Scientist: The target is a HIT domain-containing protein from Entomoplasmatales: MLKKDCLFCQIINGEVPSSKVYENEYVYAFLDIFPNSDGHTLVIPKLHSDYFSDTEDLYLAEVAKASKLIANRIYDTLKPKGINYIINEKEEAFQQVFHYHMHVIPKYHRQEGYNFNINPNDDLTSLDEIKNKIAIK

The starting design is a 75-residue minibinder: RPLTRAEAAARLERVIERLKRDPEMRAKAERVEAYVQRQGAARVVSRMPPAALELGPERFDRYVRLHVDGPDGFQ

Structure prediction before any mutation:
């Protein structure tokens, strides 16, 4: 269930200190120590899985429900103008801790907190070709 | 031997500087350094859980390294 050399597993079991926001049977949620904005929260399953795509459906649902609960609390208390919900999967998509986690990142001003750069790719494949490759029956 | 906030802030900066000299850690350490320089080391430390300062010097350094070295860095 927990993985010995995983930072987030060590946080769940109390080996590494954290600022806990919420916990239930399936989910642990805590503040990022290098937050992009006030209230930047990480919501993680207690069952270790490296990626969103590897996580059992029950735990995906429970993380999503906890993220919504926490987001509503943030709106009620910190009064952000919006929230970014970010899931990074694998290193090229900026995942750094390989324990699935949902970022809940409050946005107070458009130019502050979480910002991303867009590097346009002008050589994209046709939509029909992509649809033919990825559509699920 | 709990750390004061000033001691923790100084140690945070020293751990990051040390990690920049390690080729495997340099990119991660540089990203965290940029964040800490923008925010201020004292401010970063003030947002840490209080128990982190109570770890003492050596365990605090390891705590920082874990958060820099872990697979989860910042863009």
């Amino acid at each position: 269930m927990l993985k010995k050399d995983c930072l987030f597993c060590q946080i769940i079991n109390g080996e590494v200190p954290s600022s806990k926001v919420y916990e239930n049977e399936y989910v642990y949620a805590f503040l990022d120590i290098f937050p992009n904005s006030d209230g930047h929260t990480l919501v993680i399953p207690k069952l270790h899985s490296d990626y969103f795509s590897d996580t059992e459906d029950l735990y995906l649902a429970e993380v999503a429900k906890a993220s919504k609960l926490i987001a509503n609390r943030i709106y009620d208390t910190l009064k952000p103008k919006g929230i970014n919900y970010i899931i990074n999967e694998k290193e090229e998509a900026f995942q750094q801790v390989f324990h699935y986690h949902m970022h809940v990142i409050p946005k107070y001003h458009r130019q502050e907190g979480y910002n991303f750069n867009i590097n346009p790719n002008d050589d994209l494949t046709s939509l029909d070709e992509i649809k033919n490759k990825i559509a699920i029956k | 031997r709990p750390l004061t906030r000033a001691e923790a802030a100084a140690r945070l900066e020293r751990v990051i500087e040390r990690l920049k000299r390690d080729p495997e850690m340099r990119a991660k350490a540089e990203r965290v350094e940029a964040y800490v320089q923008r925010q201020g080391a004292a401010r970063v430390v003030s947002r840490m859980p209080p128990a982190a300062l109570e770890l003492g010097p050596e365990r605090f350094d390891r705590y920082v390294r874990l958060h820099v070295d872990g697979p989860d860095g910042f863009q």

What is the site like?

Colleague: Much of it is loop. The target presents a nonpolar surface at Val16, Pro17, Ile33, Phe34 and Pro35, along with helical Leu7 and polar Gln96. All structures and binding effects here are computed, with no experimental measurements behind them.

Scientist: The first step mutates helix 5 of the binder with G70A. What happens?

Colleague: It is predicted to be harmless, with no clear gain, so Gly70 stays. Glycine grazes the target's Gln96 and Val97, and alanine adds only a faint touch on Leu7.

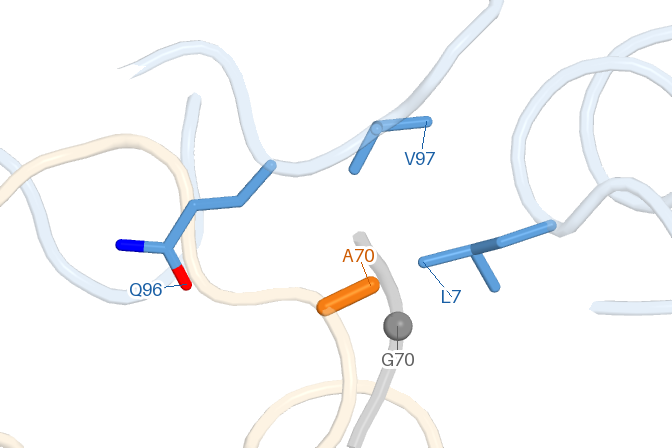
G70A near target Leu7, Gln96 and Val97, with the old side chain gray, the new one orange and target residues blue. The close-ups each come from a single predicted structure, whose polar contacts are dashed; a bond that most other predictions lack is treated as absent in the text.

Scientist: What about A51V with F74L?

Colleague: The pair is predicted to be harmful and is dropped. Ala51 in helix 4 rests on the target's Pro17, and loop residue Phe74 on its Phe34. The variant has no reliable placement, and either mutation could be responsible.

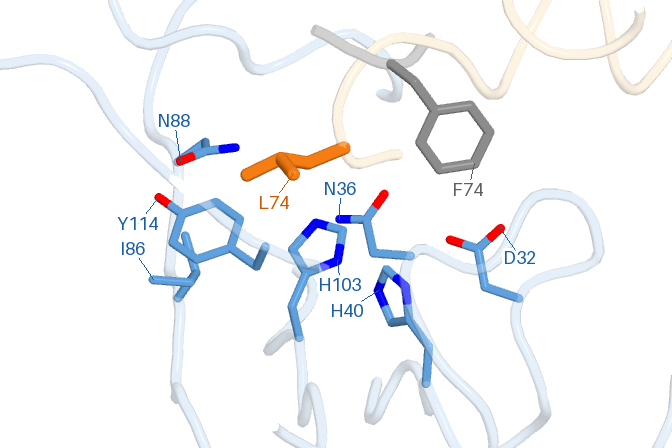
F74L with target Ile86, His103 and Tyr114.

Scientist: And Y63F with G73Q?

Colleague: The predicted effect is positive, and both enter the working design. In helix 5, Phe63 keeps tyrosine's contacts with the target's Val16, Pro17 and Ile33, nonpolar partners that may have little use for a hydroxyl. Loop residue Gln73 lies against the target's Gln96, which glycine only brushes. Either could supply the gain.

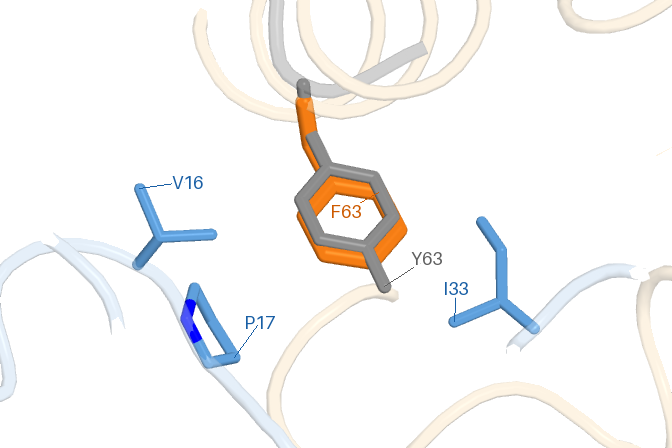
Y63F beside target Val16, Pro17 and Ile33.

Scientist: How does H67L fare?

Colleague: The calculation disfavors it, so His67 remains. This helix 5 residue sits against the target's Leu7 and Ile33, and with leucine no dependable complex emerges. Histidine's flat shape or polarity may matter even among greasy neighbours.

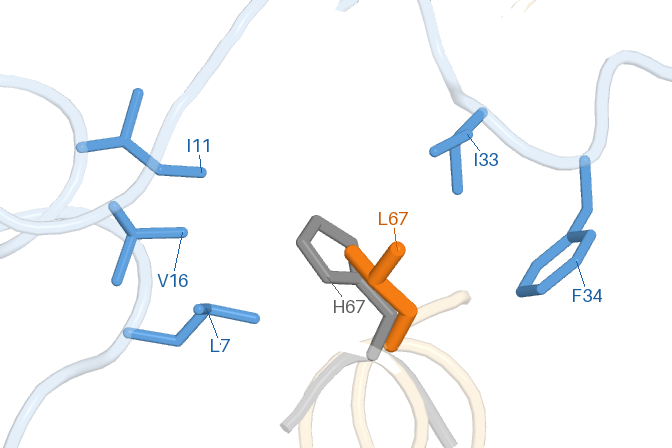
H67L with target Leu7, Ile33 and Phe34.

Scientist: Suppose G70A is made in the present working design.

Colleague: Here it is predicted to be helpful, and it is kept. Both residues only skim the target's Leu7, Gln96 and Val97, so contacts don't explain the gain. Alanine may steady the helix, though the earlier neutral result suggests that context matters.

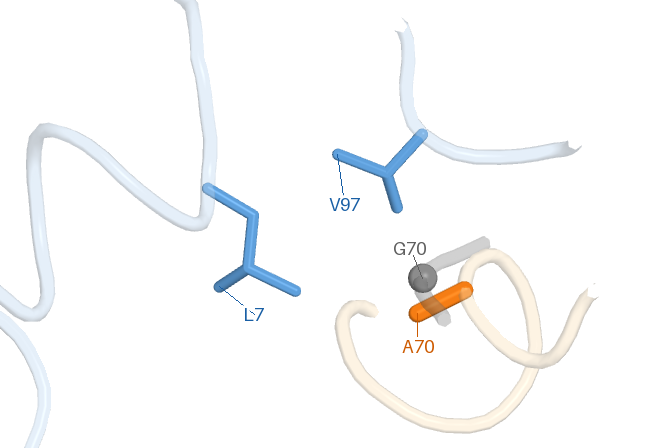
G70A near target Leu7 and Val97.

Scientist: What do R47F and F63E do together?

Colleague: Their predicted effect is strongly negative, and both are discarded. Arg47 in helix 3 only grazes the target's Ser19 and Pro35, while Phe63 covers its Val16, Pro17 and Ile33. The variant cannot be placed with confidence. Burying a charge at 63 is a plausible cost, but R47F may contribute.

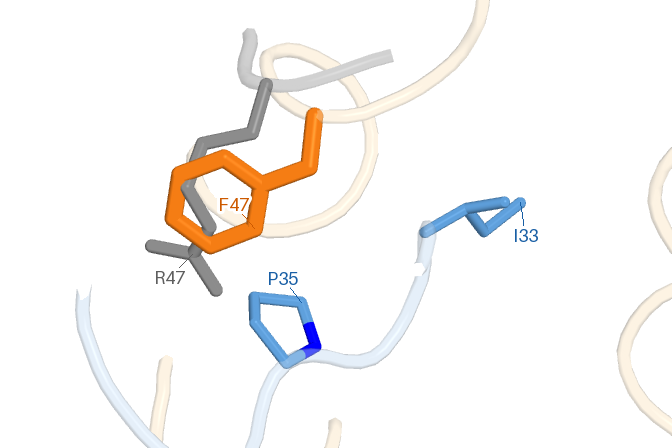
R47F by target Ile33 and Pro35, with the variant laid onto the earlier design's pose.

Scientist: And P49L with L55W?

Colleague: They are predicted to be very harmful and are set aside. Loop residue Pro49 meets the target's Pro17 and Ser18, and Leu55 in helix 4 also meets Pro17. No trustworthy arrangement remains. Larger side chains may crowd this spot, or the loop may need proline's stiffness.

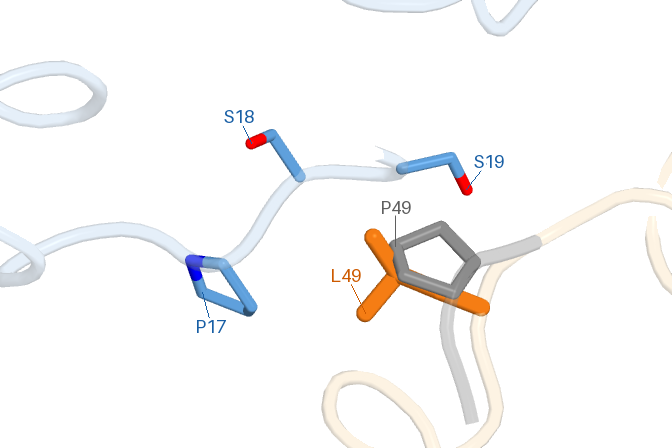
P49L beside target Pro17, Ser18 and Ser19.

Scientist: What does the step Y35Q give?

Colleague: It is strongly disfavored by the calculation, so Tyr35 stays. From helix 2, tyrosine lies against the target's Phe34 and Pro35 and hydrogen-bonds to the Pro35 backbone. With glutamine, the binding mode becomes uncertain. Glutamine can hydrogen-bond too, but probably cannot replace the ring's surface and reach.

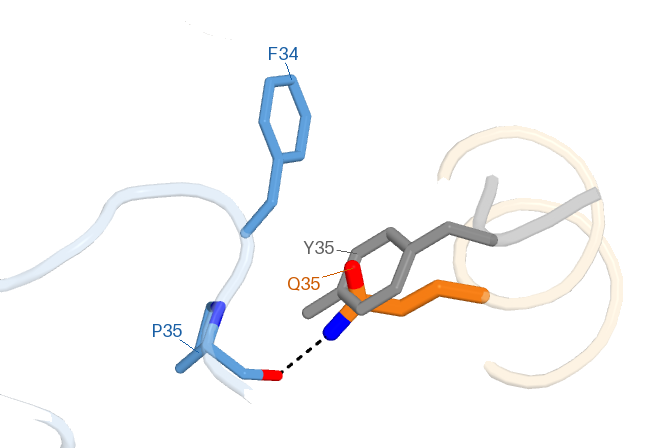
Y35Q with target Phe34 and Pro35.

Scientist: How about R47F, P49H and D72N?

Colleague: The predicted effect is very negative, and none is retained. Phe47 gains packing against the target's Ile33 and Pro35, but His49 keeps only Ser18, losing Pro17. In the working design, loop residue Asp72 hydrogen-bonds to the target's Asn88, His101 and His103, whereas asparagine makes only glancing contacts. The blame cannot be assigned to one mutation.

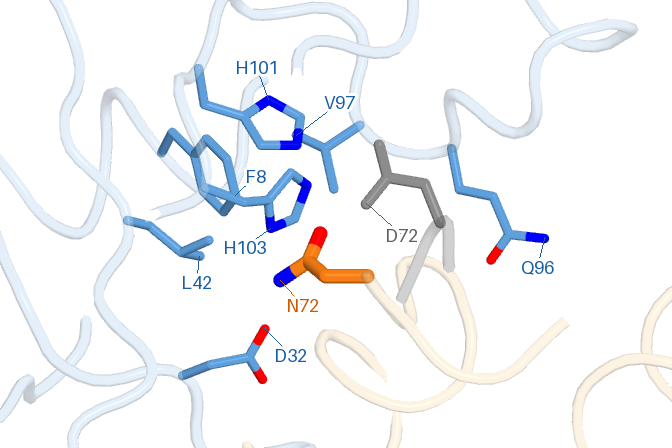
D72N near target Asp32, His101 and His103.

Scientist: What comes of A70T, P71V and F74D?

Colleague: The calculation heavily disfavors them, and the working design stands. Thr70 sits more firmly against the target's Leu7 and Val97, and Val71, like proline, meets its Phe34. Phe74 has no steady partner at this stage, and Asp74 just brushes the target's Phe94. The binder's Asp72 loses target Gln95, but overall the contacts explain little of the drop.

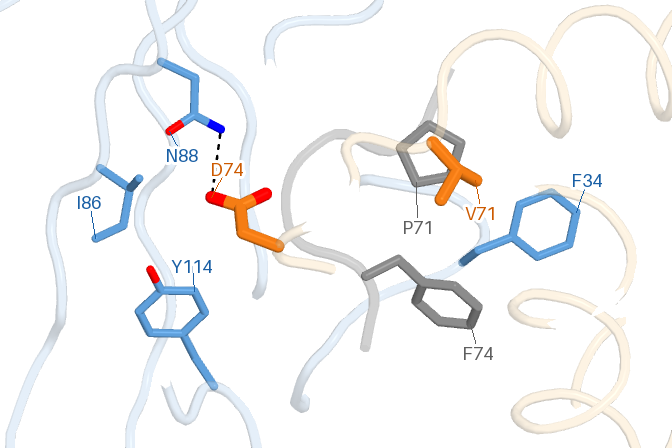
F74D and P71V with target Phe34, Ile86 and Tyr114, with the old binder laid onto the new pose.

Scientist: And F63M alone?

Colleague: It is predicted to be very harmful, so Phe63 is retained. Methionine loses the target's Pro17 and scarcely reaches Val16 and Ile33. A new hydrogen bond from the binder's Arg59 to the target's Glu15 backbone does not compensate. Since tyrosine also covers this patch, a broad ring seems to matter more than hydrophobicity alone.

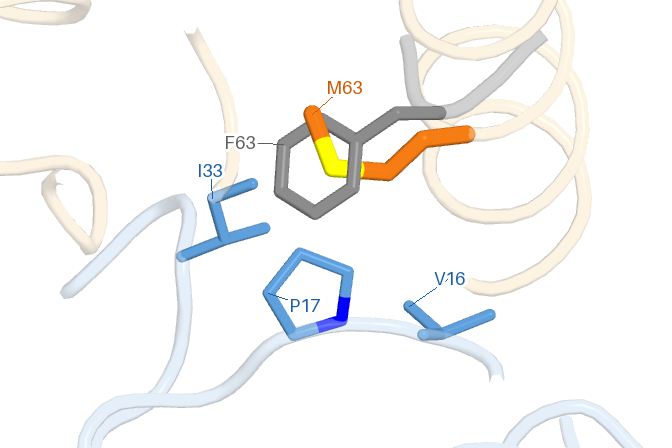
F63M beside target Val16, Pro17 and Ile33.

Scientist: What is the effect of D72W?

Colleague: The predicted effect is negative, and it is not adopted. Tryptophan gives up aspartate's hydrogen bonds to the target's Asn88, His101 and His103 and lies against Asp32, Ile33 and Phe34 instead. It may be too bulky for aspartate's place.

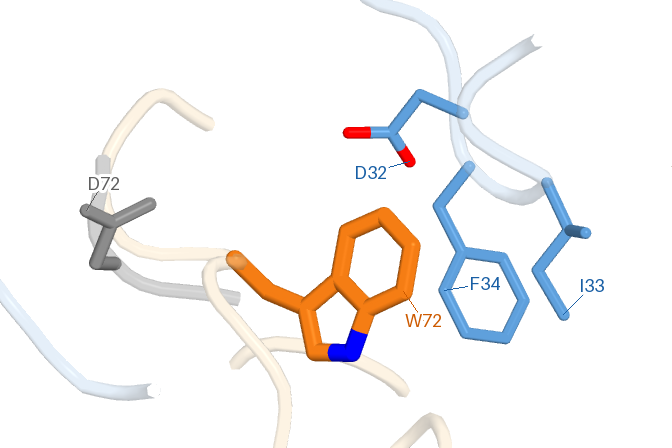
D72W by target Asp32, Ile33 and Phe34, with the old binder laid onto the new pose.

Scientist: What about V32Y with V44I?

Colleague: This step is strongly disfavored by the calculation and goes no further. The valines, in helices 2 and 3, both touch the target's Phe34, and enlarging them leaves no credible docked structure. Crowding is a reasonable guess, although the mutations are not separated.

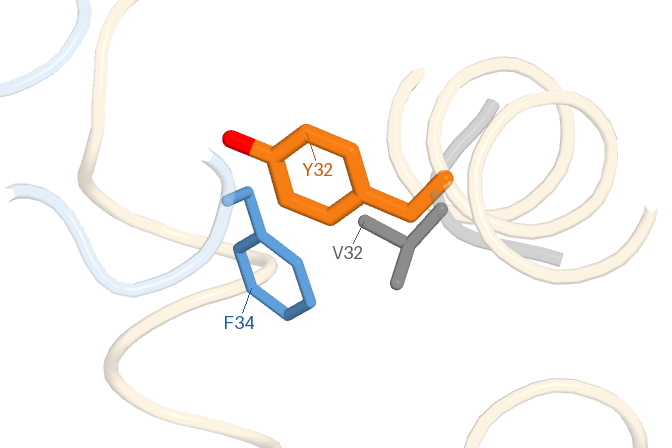
V32Y with target Phe34.

Scientist: And P71Y?

Colleague: It is predicted to be helpful and joins the working design. Like proline, tyrosine meets the target's Phe34, perhaps offering a broader aromatic face. The binder's His67 now reaches Phe34 too, and its Phe74 gains target Ile86, while Asp72 loses target Phe94 and Gln95. The benefit may come partly from this resettling.

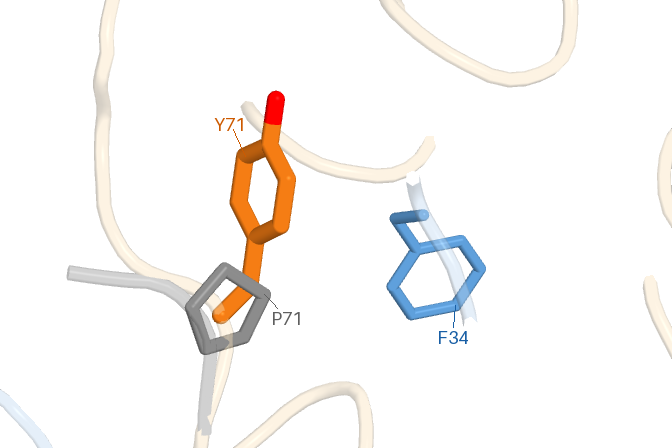
P71Y with target Phe34.

Scientist: How do R1G, R62E and D72S fare?

Colleague: The calculation favors them, and all are carried forward. Neither position 1, at the terminus, nor 62, in helix 5, has a steady target contact before or after. Ser72 only brushes the target's Gln96, surrendering aspartate's hydrogen bonds to His101, His103 and the Gln96 backbone. Contacts don't account for the gain, but those bonds appear dispensable here.

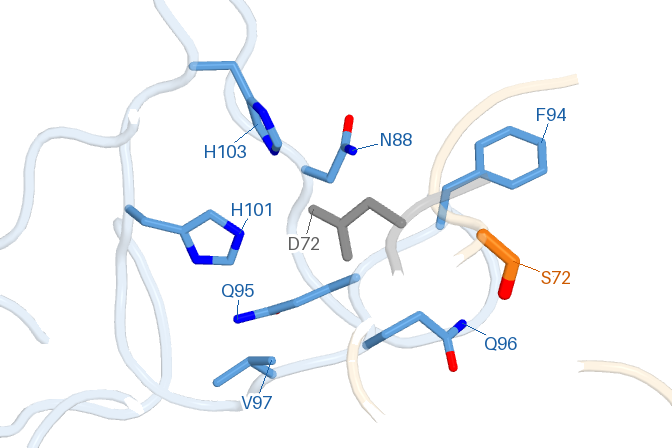
D72S near target Gln96, His101 and His103.

Scientist: What about P49R with H67L?

Colleague: Their predicted effect is sharply negative, so neither is kept. Pro49 contacts the target's Pro17 and Ser18, and His67 its Leu7, Ile33 and Phe34. The variant's position on the target is unresolved. H67L is already disfavored alone, and arginine's share is unknown.

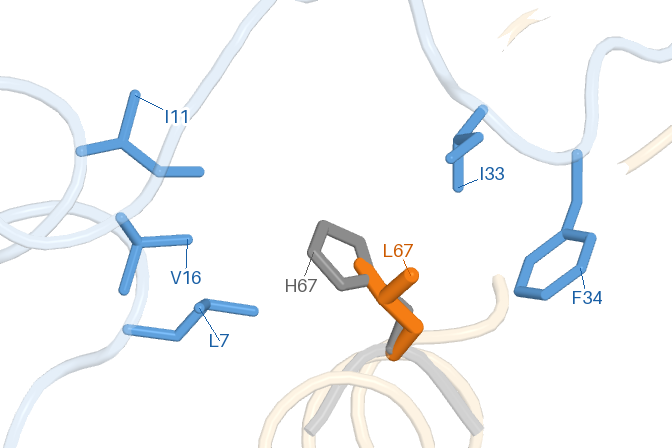
H67L with target Leu7, Ile33 and Phe34.

Scientist: Which design comes out best overall?

Colleague: The one carrying R1G, R62E, Y63F, G70A, P71Y, D72S and G73Q: GPLTRAEAAARLERVIERLKRDPEMRAKAERVEAYVQRQGAARVVSRMPPAALELGPERFDEFVRLHVDAYSQFQ

It is predicted to bind far better than the start, with a confidently modelled interface.

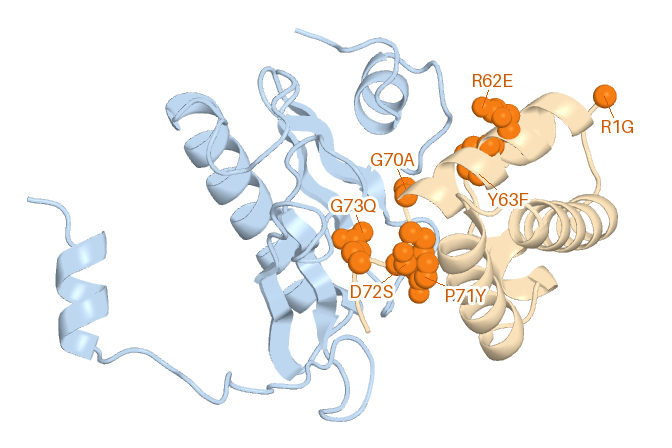
The final complex, with the target pale blue, the binder pale orange and side chains that differ from the start as orange spheres.

Scientist: So what does this target want from a binder?

Colleague: The predictions favor surrounding its Phe34 with the binder's Val32, Val44, His67 and tyrosines at 35 and 71, with Tyr35 also bonding to the target's Pro35 backbone. They favor an aromatic ring at binder position 63 over the target's Val16, Pro17 and Ile33, with Pro49, Ala51 and Leu55 gathered around that proline.

In the final model, the binder's Leu66 and His67 cover target Leu7, and its Phe74 meets target Ile86, His103, Ile105 and Tyr114. Binder Gln73 rests on target Phe94, and binder Lys28 hydrogen-bonds to target Gln96. Small residues at 70 and 72 are accommodated.

The predictions argue against Gln35, Met63, Leu67 and Trp72 in the binder. Less certainly, since these mutations only appear in combinations, they disfavor a charge at 63, replacing Pro49, and enlarging the residues at 32, 44, 51 and 55.